Biochemist: The target is the bacterial large ribosomal subunit protein uL24: MQKKLHIKKGDTVVVIAGNSKGQKGRVLEVIRKTDRAIVEGVNMMKKHTKPNAEAPQGGIIEREAPVHISNLMLVDPKTGEATRVGKKLNDDGKLVRISKKTGEEIK

The starting nanobody, numbered sequentially along its chain, is: QVQLQESGGGLVQPGGSLRLSCAASGFVSSITLMRWYRQAPGEEREFVAFIDFQLRITNYADSVKGRFTISRDNGKNTLYLQMNSLKPEDTAVYFCVAEDRGLRTSWGQGTQVTVSS

This is the structural model for those sequences.
């Protein structure tokens, strides 16, 4: 049975634990194999890059390193509040995400 | 921590304007987001507006959009709420809230706004 992840690409999230605690950003990618996400501007790491087509001279570039989804909470874009994510059926019988703080649909 | 003091409330006629201030003191450099909430007697607390300094976004409750403006004076560490075209339904105690980098929140004591003929 495949685990359902509560965080998806495009969500705004905040890191709630670890070295990146308090950092916020938009989810660029979800890595289901490791239960991690790449979050824009979060967990920035320097990487020494050998010469290649994009960087013929090589050098140091900064990249977002993955953050485990257990360390992320969704930020409600209407209120800016961090919230846990629940699910319920809408009027059309489709499963939608809801804020556990307010019960309102997250979209 | 951070301490918050609201001011600028009062009695105003419908259609009038008020500017609320929220002065922050203490460890203010750690503030990443500030909000206004309001609460009328016998009602649940209602979100009004927020400004997030990390994400560089603002938003407003639908009921105040177009009439209220949230802003911050970084030099004074003061949050403002400019309230225009006030209506009787805007009558409430208004609260300022700050969130810091450690995700801790601090609340002010509130300031009364009364919109009445």
């Amino acid at each position: 049975m495949q685990k359902k992840l509560h965080i998806k690409k495009g969500d705004t999230v905040v890191v709630i634990a670890g070295n990146s605690k308090g950092q916020k950003g938009r989810v660029l990618e979800v890595i289901r194999k490791t239960d991690r996400a790449i979050v824009e501007g979060v967990n920035m790491m320097k990487k020494h890059t050998k010469p290649n087509a994009e960087a013929p001279q090589g050098g140091i570039i900064e990249r977002e390193a993955p953050v485990h989804i257990s360390n992320l909470m969704l930020v409600d874009p209407k209120t800016g509040e961090a919230t846990r994510v629940g699910k319920k059926l809408n009027d059309d019988g489709k499963l939608v995400r809801i804020s556990k703080k307010t019960g309102e649909e997250i979209k | 921590q951070v301490q918050l003091q609201e001011s600028g409330g009062g009695l105003v006629q419908p259609g009038g304007s008020l500017r609320l201030s929220c002065a922050a003191s203490g460890f203010v450099s750690s503030i990443t987001l500030m909000r206004w909430y309001r609460q009328a007697p016998g009602e649940e607390r209602e979100f009004v507006a927020f400004i997030d300094f990390q994400l560089r976004i603002t938003n407003y409750a639908d009921s105040v959009k177009g009439r209220f403006t949230i802003s911050r004076d970084n030099g004074k560490n003061t949050l403002y709420l400019q309230m225009n075209s006030l209506k009787p339904e805007d009558t409430a105690v208004y609260f300022c809230v700050a969130e810091d980098r450690g995700l801790r929140t601090s609340w002010g004591q509130g300031t009364q706004v009364t919109v009445s003929s």

Structural biologist: All structures and binding effects here are computed predictions, not experimental measurements.

Biochemist: Does Phe50→Leu, in the binder's CDR2, leave binding unchanged?

Structural biologist: No, predicted binding drops sharply. Phe50 rests against the target's Lys78, Thr79 and Gly80, and with leucine no reliable complex emerges. A broad, flat ring probably covers this stretch better than a smaller, branched side chain. The starting sequence remains the working design.

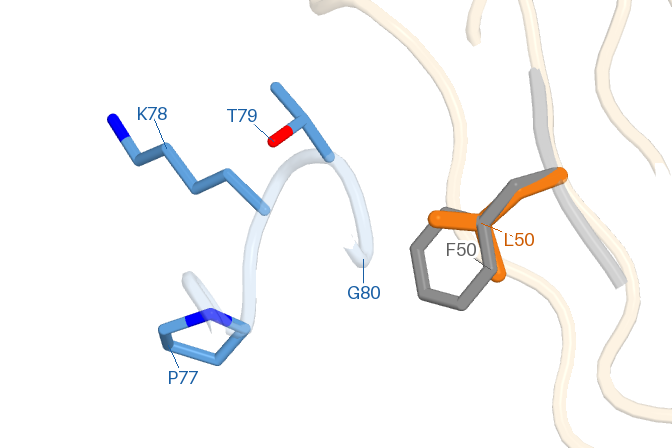
Phe50→Leu overlaid on the earlier pose by target Pro77 to Gly80, with the old side chain gray, the new orange and target residues blue. Only one of the repeated predictions is pictured each time, with dashes for its possible hydrogen bonds; a bond that most other predictions lack is treated as absent in the text.

Biochemist: Should I prioritize Asn59→Asp, also in CDR2?

Structural biologist: No, deprioritize it; predicted binding falls steeply. Asn59 hydrogen-bonds to the backbone of target Pro77 and lies against Lys78, while the mutant has no dependable pose. Aspartate is similar in shape, but it probably fails because it cannot donate a hydrogen bond to a backbone carbonyl.

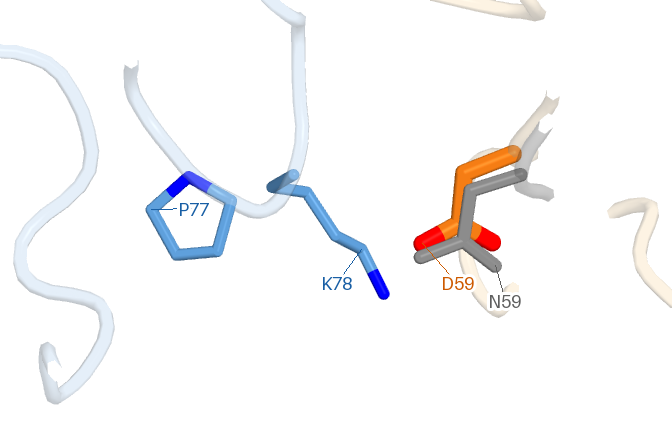
Asn59→Asp beside target Pro77 and Lys78.

Biochemist: True or false: Leu103→Ser, in CDR3, would boost affinity.

Structural biologist: False; computed affinity goes far down. Leu103 nestles against the target's Ile16, Lys21 and Gly22. Small, polar serine presumably cannot replace that hydrophobic contact, and the mutant cannot be placed with confidence.

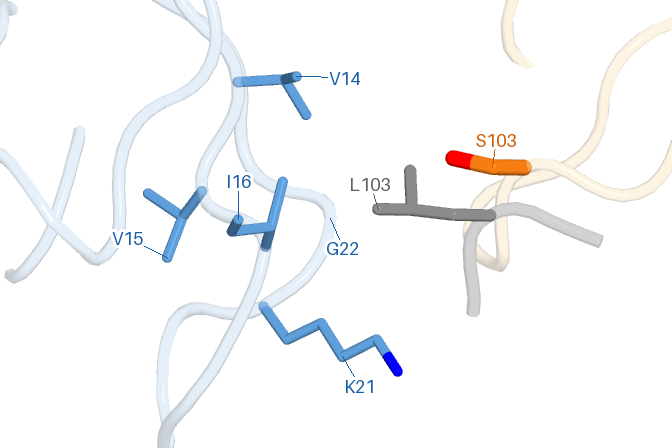
Leu103→Ser with target Val14, Val15, Ile16, Lys21 and Gly22.

Biochemist: Is binding diminished in the neighboring Gly102→Glu mutant?

Structural biologist: No, it is predicted to stay about level. Gly102 only grazes target Lys21, whereas glutamate forms a salt bridge with it, and binder Leu33 gains contact with target Gly80. But binder Asn59 and Leu103 lose their packing against target Lys78 and Gly22, respectively. Gains and losses may cancel, and the edit is not kept.

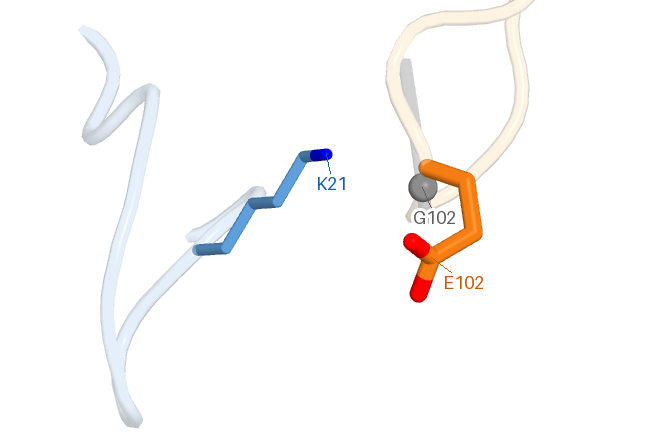
Gly102→Glu near target Lys21.

Biochemist: With Arg35→Phe in CDR1, would the binder hold on more firmly?

Structural biologist: No, far less firmly, by prediction. Arg35 hydrogen-bonds to the backbone of target Thr79 and Gly80 and leans on Glu81. A phenyl ring offers neither hydrogen-bond donors nor a charge to complement that glutamate, which may be why no credible pose appears.

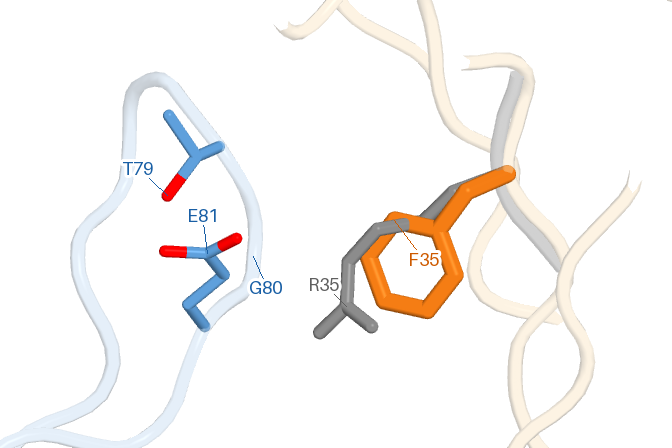
Arg35→Phe overlaid on the earlier pose, with target Thr79, Gly80 and Glu81.

Biochemist: Is the binder improved by Arg35→Gln?

Structural biologist: It appears not; modelled binding is much worse, again without a trustworthy pose. Glutamine can donate hydrogen bonds, but it is shorter and neutral. Engaging the target's Thr79 and Gly80 backbone seems to take arginine's reach, its charged tip, or both.

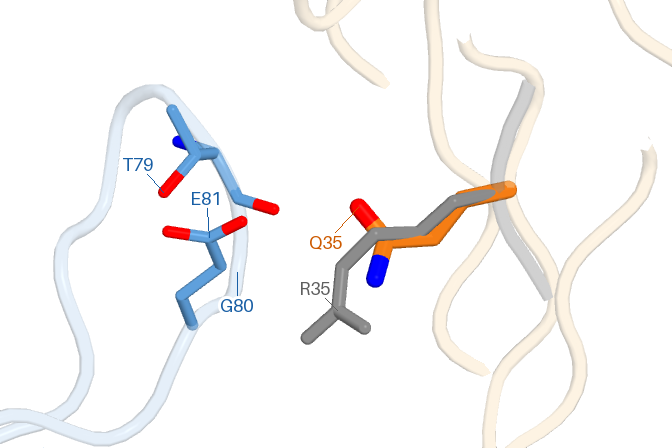
Arg35→Gln overlaid on the earlier pose, with target Thr79, Gly80 and Glu81.

Biochemist: Does Leu55→Val, in CDR2, leave binding as it is?

Structural biologist: No, predicted binding goes down. Leu55 sits against the target's Thr12 and Lys24, and the valine mutant's placement is uncertain. Valine is also hydrophobic, but being a carbon shorter it may not reach them.

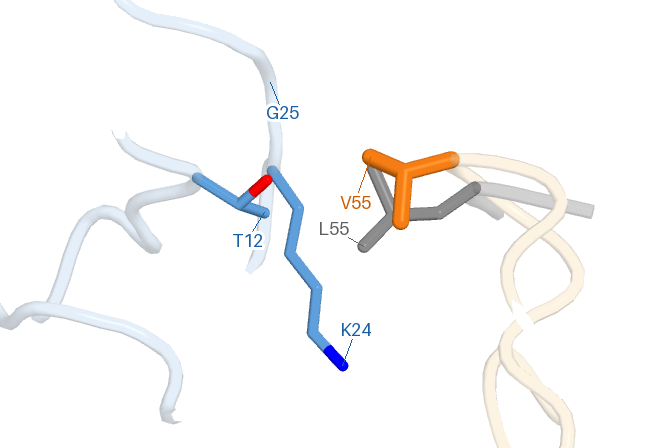
Leu55→Val with target Thr12, Lys24 and Gly25.

Biochemist: Should I prioritize Arg101→Phe, in CDR3?

Structural biologist: Yes, prioritize it; predicted binding rises. Arg101 only brushes the target's Lys21 and Gly22. Phe101 lies against Gly22, and the two form a hydrogen bond between their backbones; binder Leu33 also picks up contact with target Gly80. Glycine leaves the backbone exposed for a ring to cover, and removing a positive charge near Lys21 may help too. This mutant becomes the working design.

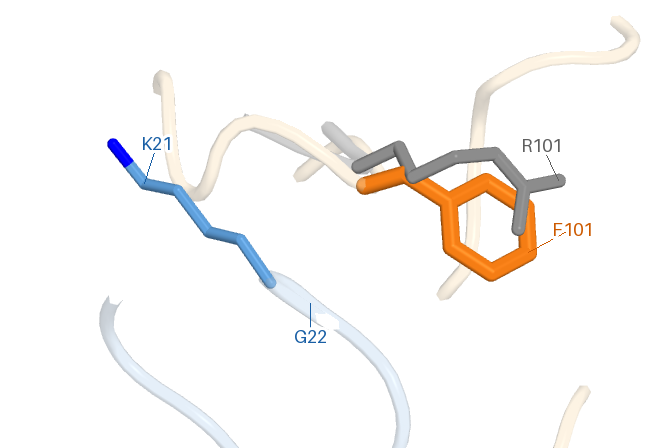
Arg101→Phe with target Lys21 and Gly22.

Biochemist: True or false: with Phe101 in place, Gly102→Glu would boost affinity.

Structural biologist: True, predicted affinity goes up. The contacts don't explain it: like glycine, glutamate just skims target Lys21, with no salt bridge this time. Longer-range attraction is possible, but the earlier level result suggests that any benefit depends on context. Glu102 joins the working design.

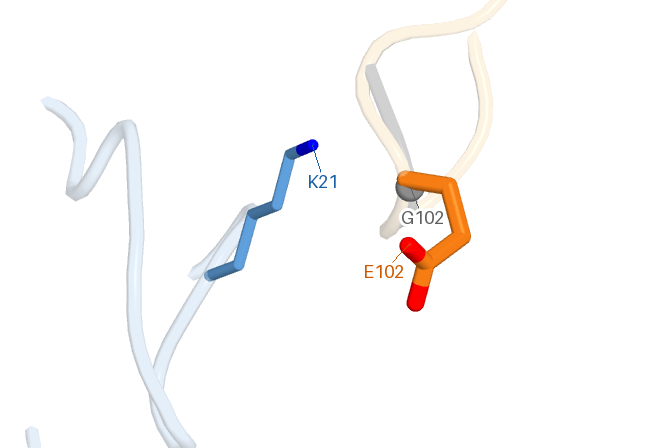
Gly102→Glu beside target Lys21.

Biochemist: Is binding diminished in the Arg35→Ser mutant?

Structural biologist: Yes, greatly diminished in the prediction, with no convincing complex. Serine is probably much too short to inherit arginine's hydrogen bonds to the target's Thr79 and Gly80 or its contact with Glu81. Aromatic, amide and hydroxyl replacements all fare badly here.

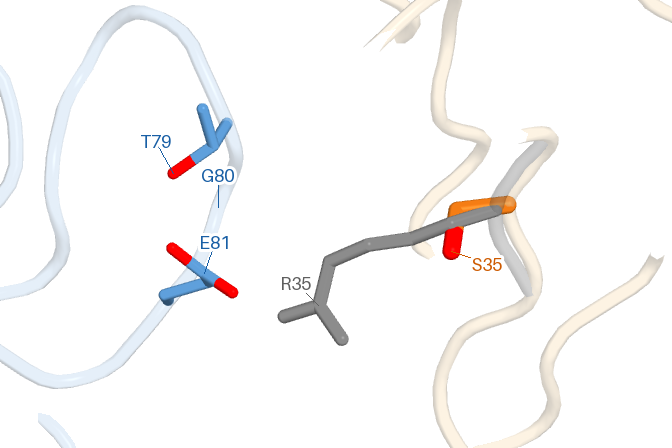
Arg35→Ser overlaid on the earlier pose, with target Thr79, Gly80 and Glu81.

Biochemist: Would Glu102→Lys give the binder a firmer hold?

Structural biologist: No, the modelled hold is far weaker. Either residue makes only glancing contact with target Lys21, but the surroundings change. Binder Phe101 loses both its hydrogen bond and its packing with target Gly22, and binder Leu33 leaves target Gly80, while binder Leu103 gains contact with target Val14. A positive charge near Lys21 plausibly pushes CDR3 out of position.

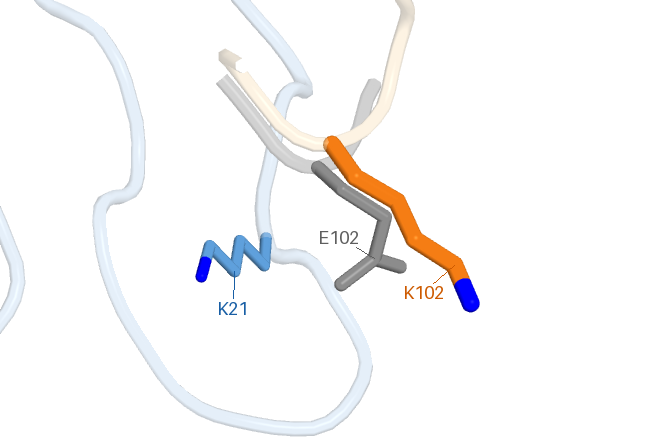
Glu102→Lys near target Lys21.

Biochemist: Is the binder improved by Leu33→Arg, in CDR1?

Structural biologist: It appears not; predicted binding worsens greatly. Leu33 touches target Gly80 in the working design, and the mutant finds no reliable pose. Arginine would bring bulk and positive charge close to target Lys24, and either could be the trouble.

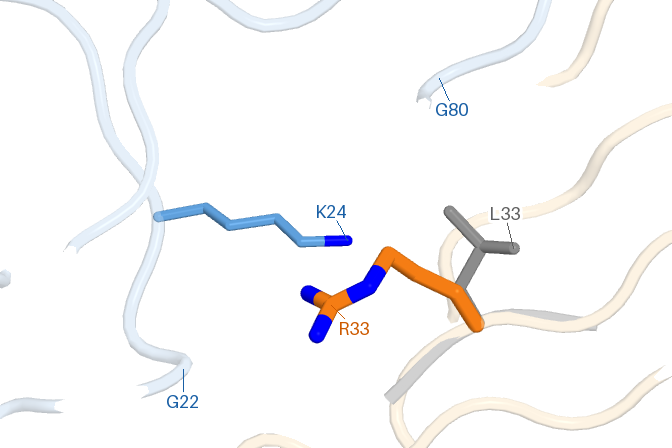
Leu33→Arg overlaid on the earlier pose, with target Gly22, Lys24 and Gly80.

Biochemist: Does Asp52→Ala, in CDR2, leave binding unchanged?

Structural biologist: No, computed binding goes down a long way. Asp52 forms a salt bridge with target Lys24, which alanine cannot do, and the complex becomes uncertain. Binder Glu99 also pairs with that lysine, but apparently cannot compensate alone.

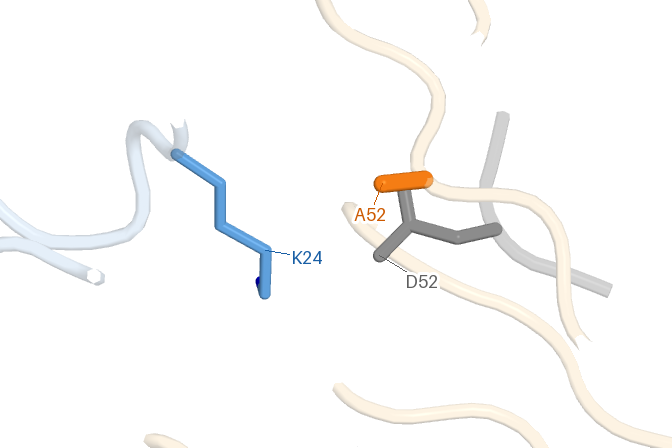
Asp52→Ala beside target Lys24.

Biochemist: Should I prioritize Leu33→Ala when choosing binders to make?

Structural biologist: Yes; binding is expected to rise. Alanine gives up leucine's packing on target Gly80 and only just reaches target Lys24, while binder Arg35 now sits near that lysine, a like charge. Those contacts don't account for a gain. Given the arginine result, a small side chain may simply relieve crowding. Ala33 enters the working design.

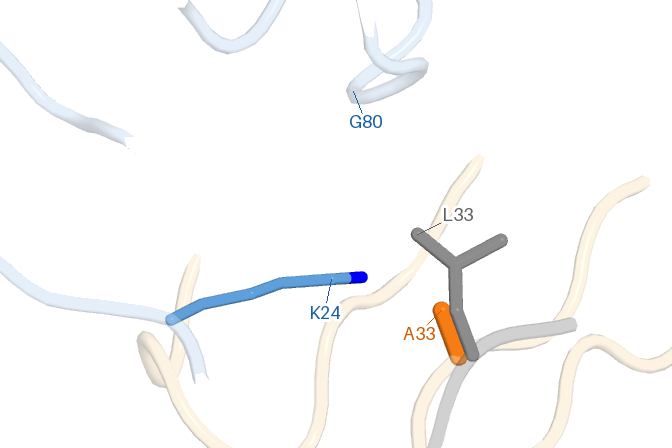
Leu33→Ala with target Lys24 and Gly80.

Biochemist: True or false: Asp52→Gln would boost affinity.

Structural biologist: False; predicted affinity falls heavily, and no dependable pose remains. Glutamine is polar, but longer and uncharged, so it cannot keep the salt bridge to target Lys24. Together with alanine, it suggests that the negative charge matters.

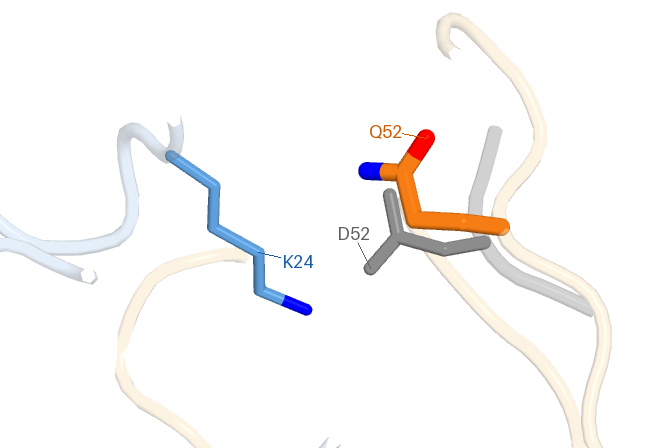
Asp52→Gln overlaid on the earlier pose, with target Lys24.

Biochemist: Is binding diminished in the Leu55→Tyr mutant?

Structural biologist: Yes, severely, in the model. Leu55 by now fits against the target's Thr12, Lys24 and Gly25, whereas the tyrosine mutant cannot be positioned reliably. With valine apparently too short and tyrosine probably too bulky, this spot seems to select for leucine's size and shape.

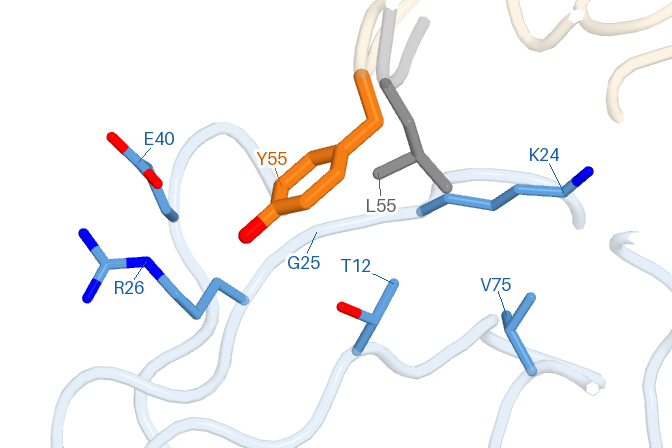
Leu55→Tyr with target Thr12, Lys24, Gly25, Arg26, Glu40 and Val75.

Biochemist: With Gln54→Asn in CDR2, would the binder hold on more firmly?

Structural biologist: No, much less firmly, as predicted. Gln54 hydrogen-bonds to the backbone of target Gly22 and Lys24 and lies along Gln23 and Lys24. Asparagine keeps only a faint touch on Gly22, and binder Phe101 loses its packing there too. The same amide, one methylene shorter, seems unable to reach its partners.

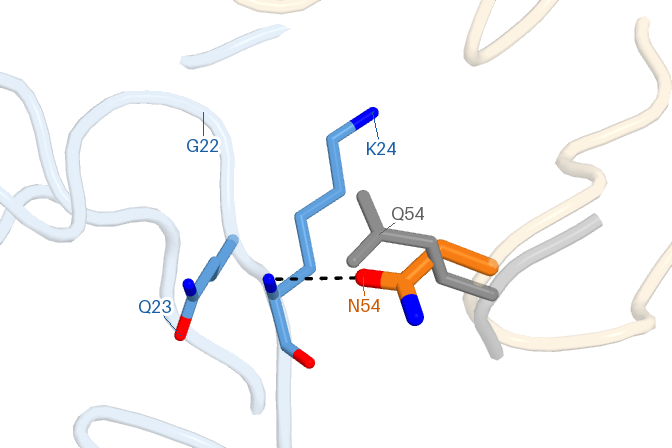
Gln54→Asn with target Gly22, Gln23 and Lys24.

Biochemist: Is the binder improved by the reversal Glu102→Gly?

Structural biologist: It appears not; predicted binding hardly changes. Both residues are only in marginal contact with target Lys21. Glutamate's earlier advantage does not show now that Ala33 is present, so it looks dispensable, though the working design keeps it.

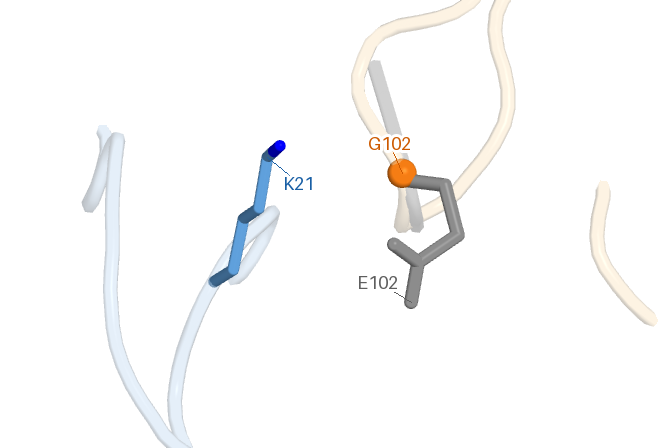
Glu102→Gly near target Lys21.

Biochemist: Does Leu103→Lys leave binding unchanged?

Structural biologist: No, predicted binding drops markedly, with no credible complex. Leucine's hydrophobic fit against target Ile16, Lys21 and Gly22 is exchanged for a flexible, positive side chain next to a target lysine. As with serine, the likely problem is a polar group where a nonpolar one fits.

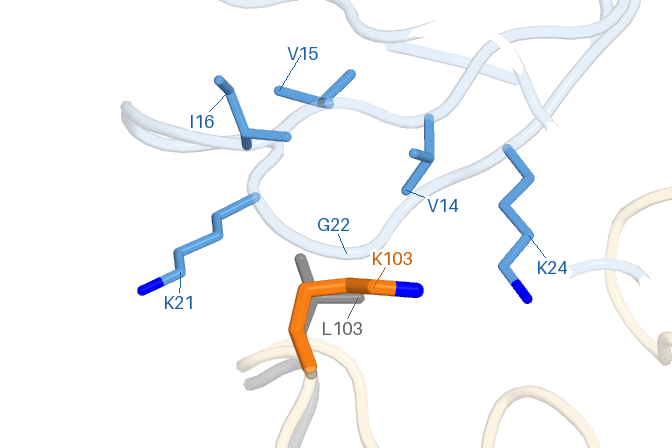
Leu103→Lys with target Val14, Val15, Ile16, Lys21, Gly22 and Lys24.

Biochemist: Which design is best overall?

Structural biologist: The one carrying Leu33→Ala, Arg101→Phe and Gly102→Glu. It is predicted to bind far better than the start, though its modelled interface is only moderately certain. Its sequence is: QVQLQESGGGLVQPGGSLRLSCAASGFVSSITAMRWYRQAPGEEREFVAFIDFQLRITNYADSVKGRFTISRDNGKNTLYLQMNSLKPEDTAVYFCVAEDFELRTSWGQGTQVTVSS

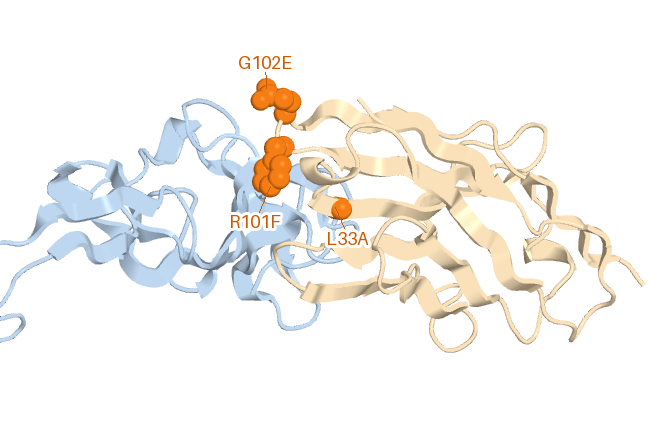
The final complex, with the target pale blue, the binder pale orange and the side chains that differ from the start as orange spheres.

Biochemist: What does this target want from a binder?

Structural biologist: The predictions favor a grip on two patches. At the target's Pro77 to Glu81, they favor the binder's long, positive Arg35 and amide Asn59 for hydrogen bonds to backbone, and the aromatic Phe50 for packing. The binder's framework also contributes there, with Tyr37 bonding to target Glu81, Phe47 lying on Lys78 and Thr79, and Asp62 pairing with Lys78, though no edit probes those positions.

Around the target's Lys21 to Gly25, they favor acidic Asp52, joined by the untested Glu99, to pair with target Lys24, and Gln54 with its full reach to the backbone. Binder positions 55 and 103 suit leucine, 101 suits a phenylalanine over target Gly22, and 33 does best small. Position 102 accepts glycine or glutamate.

They disfavor positive charge at binder positions 33, 102 and 103, neutralizing Asp52, replacing Arg35, turning Asn59 into an acid, and resizing Leu55. Even conservative shortening at 50 or 54 is costly in the models.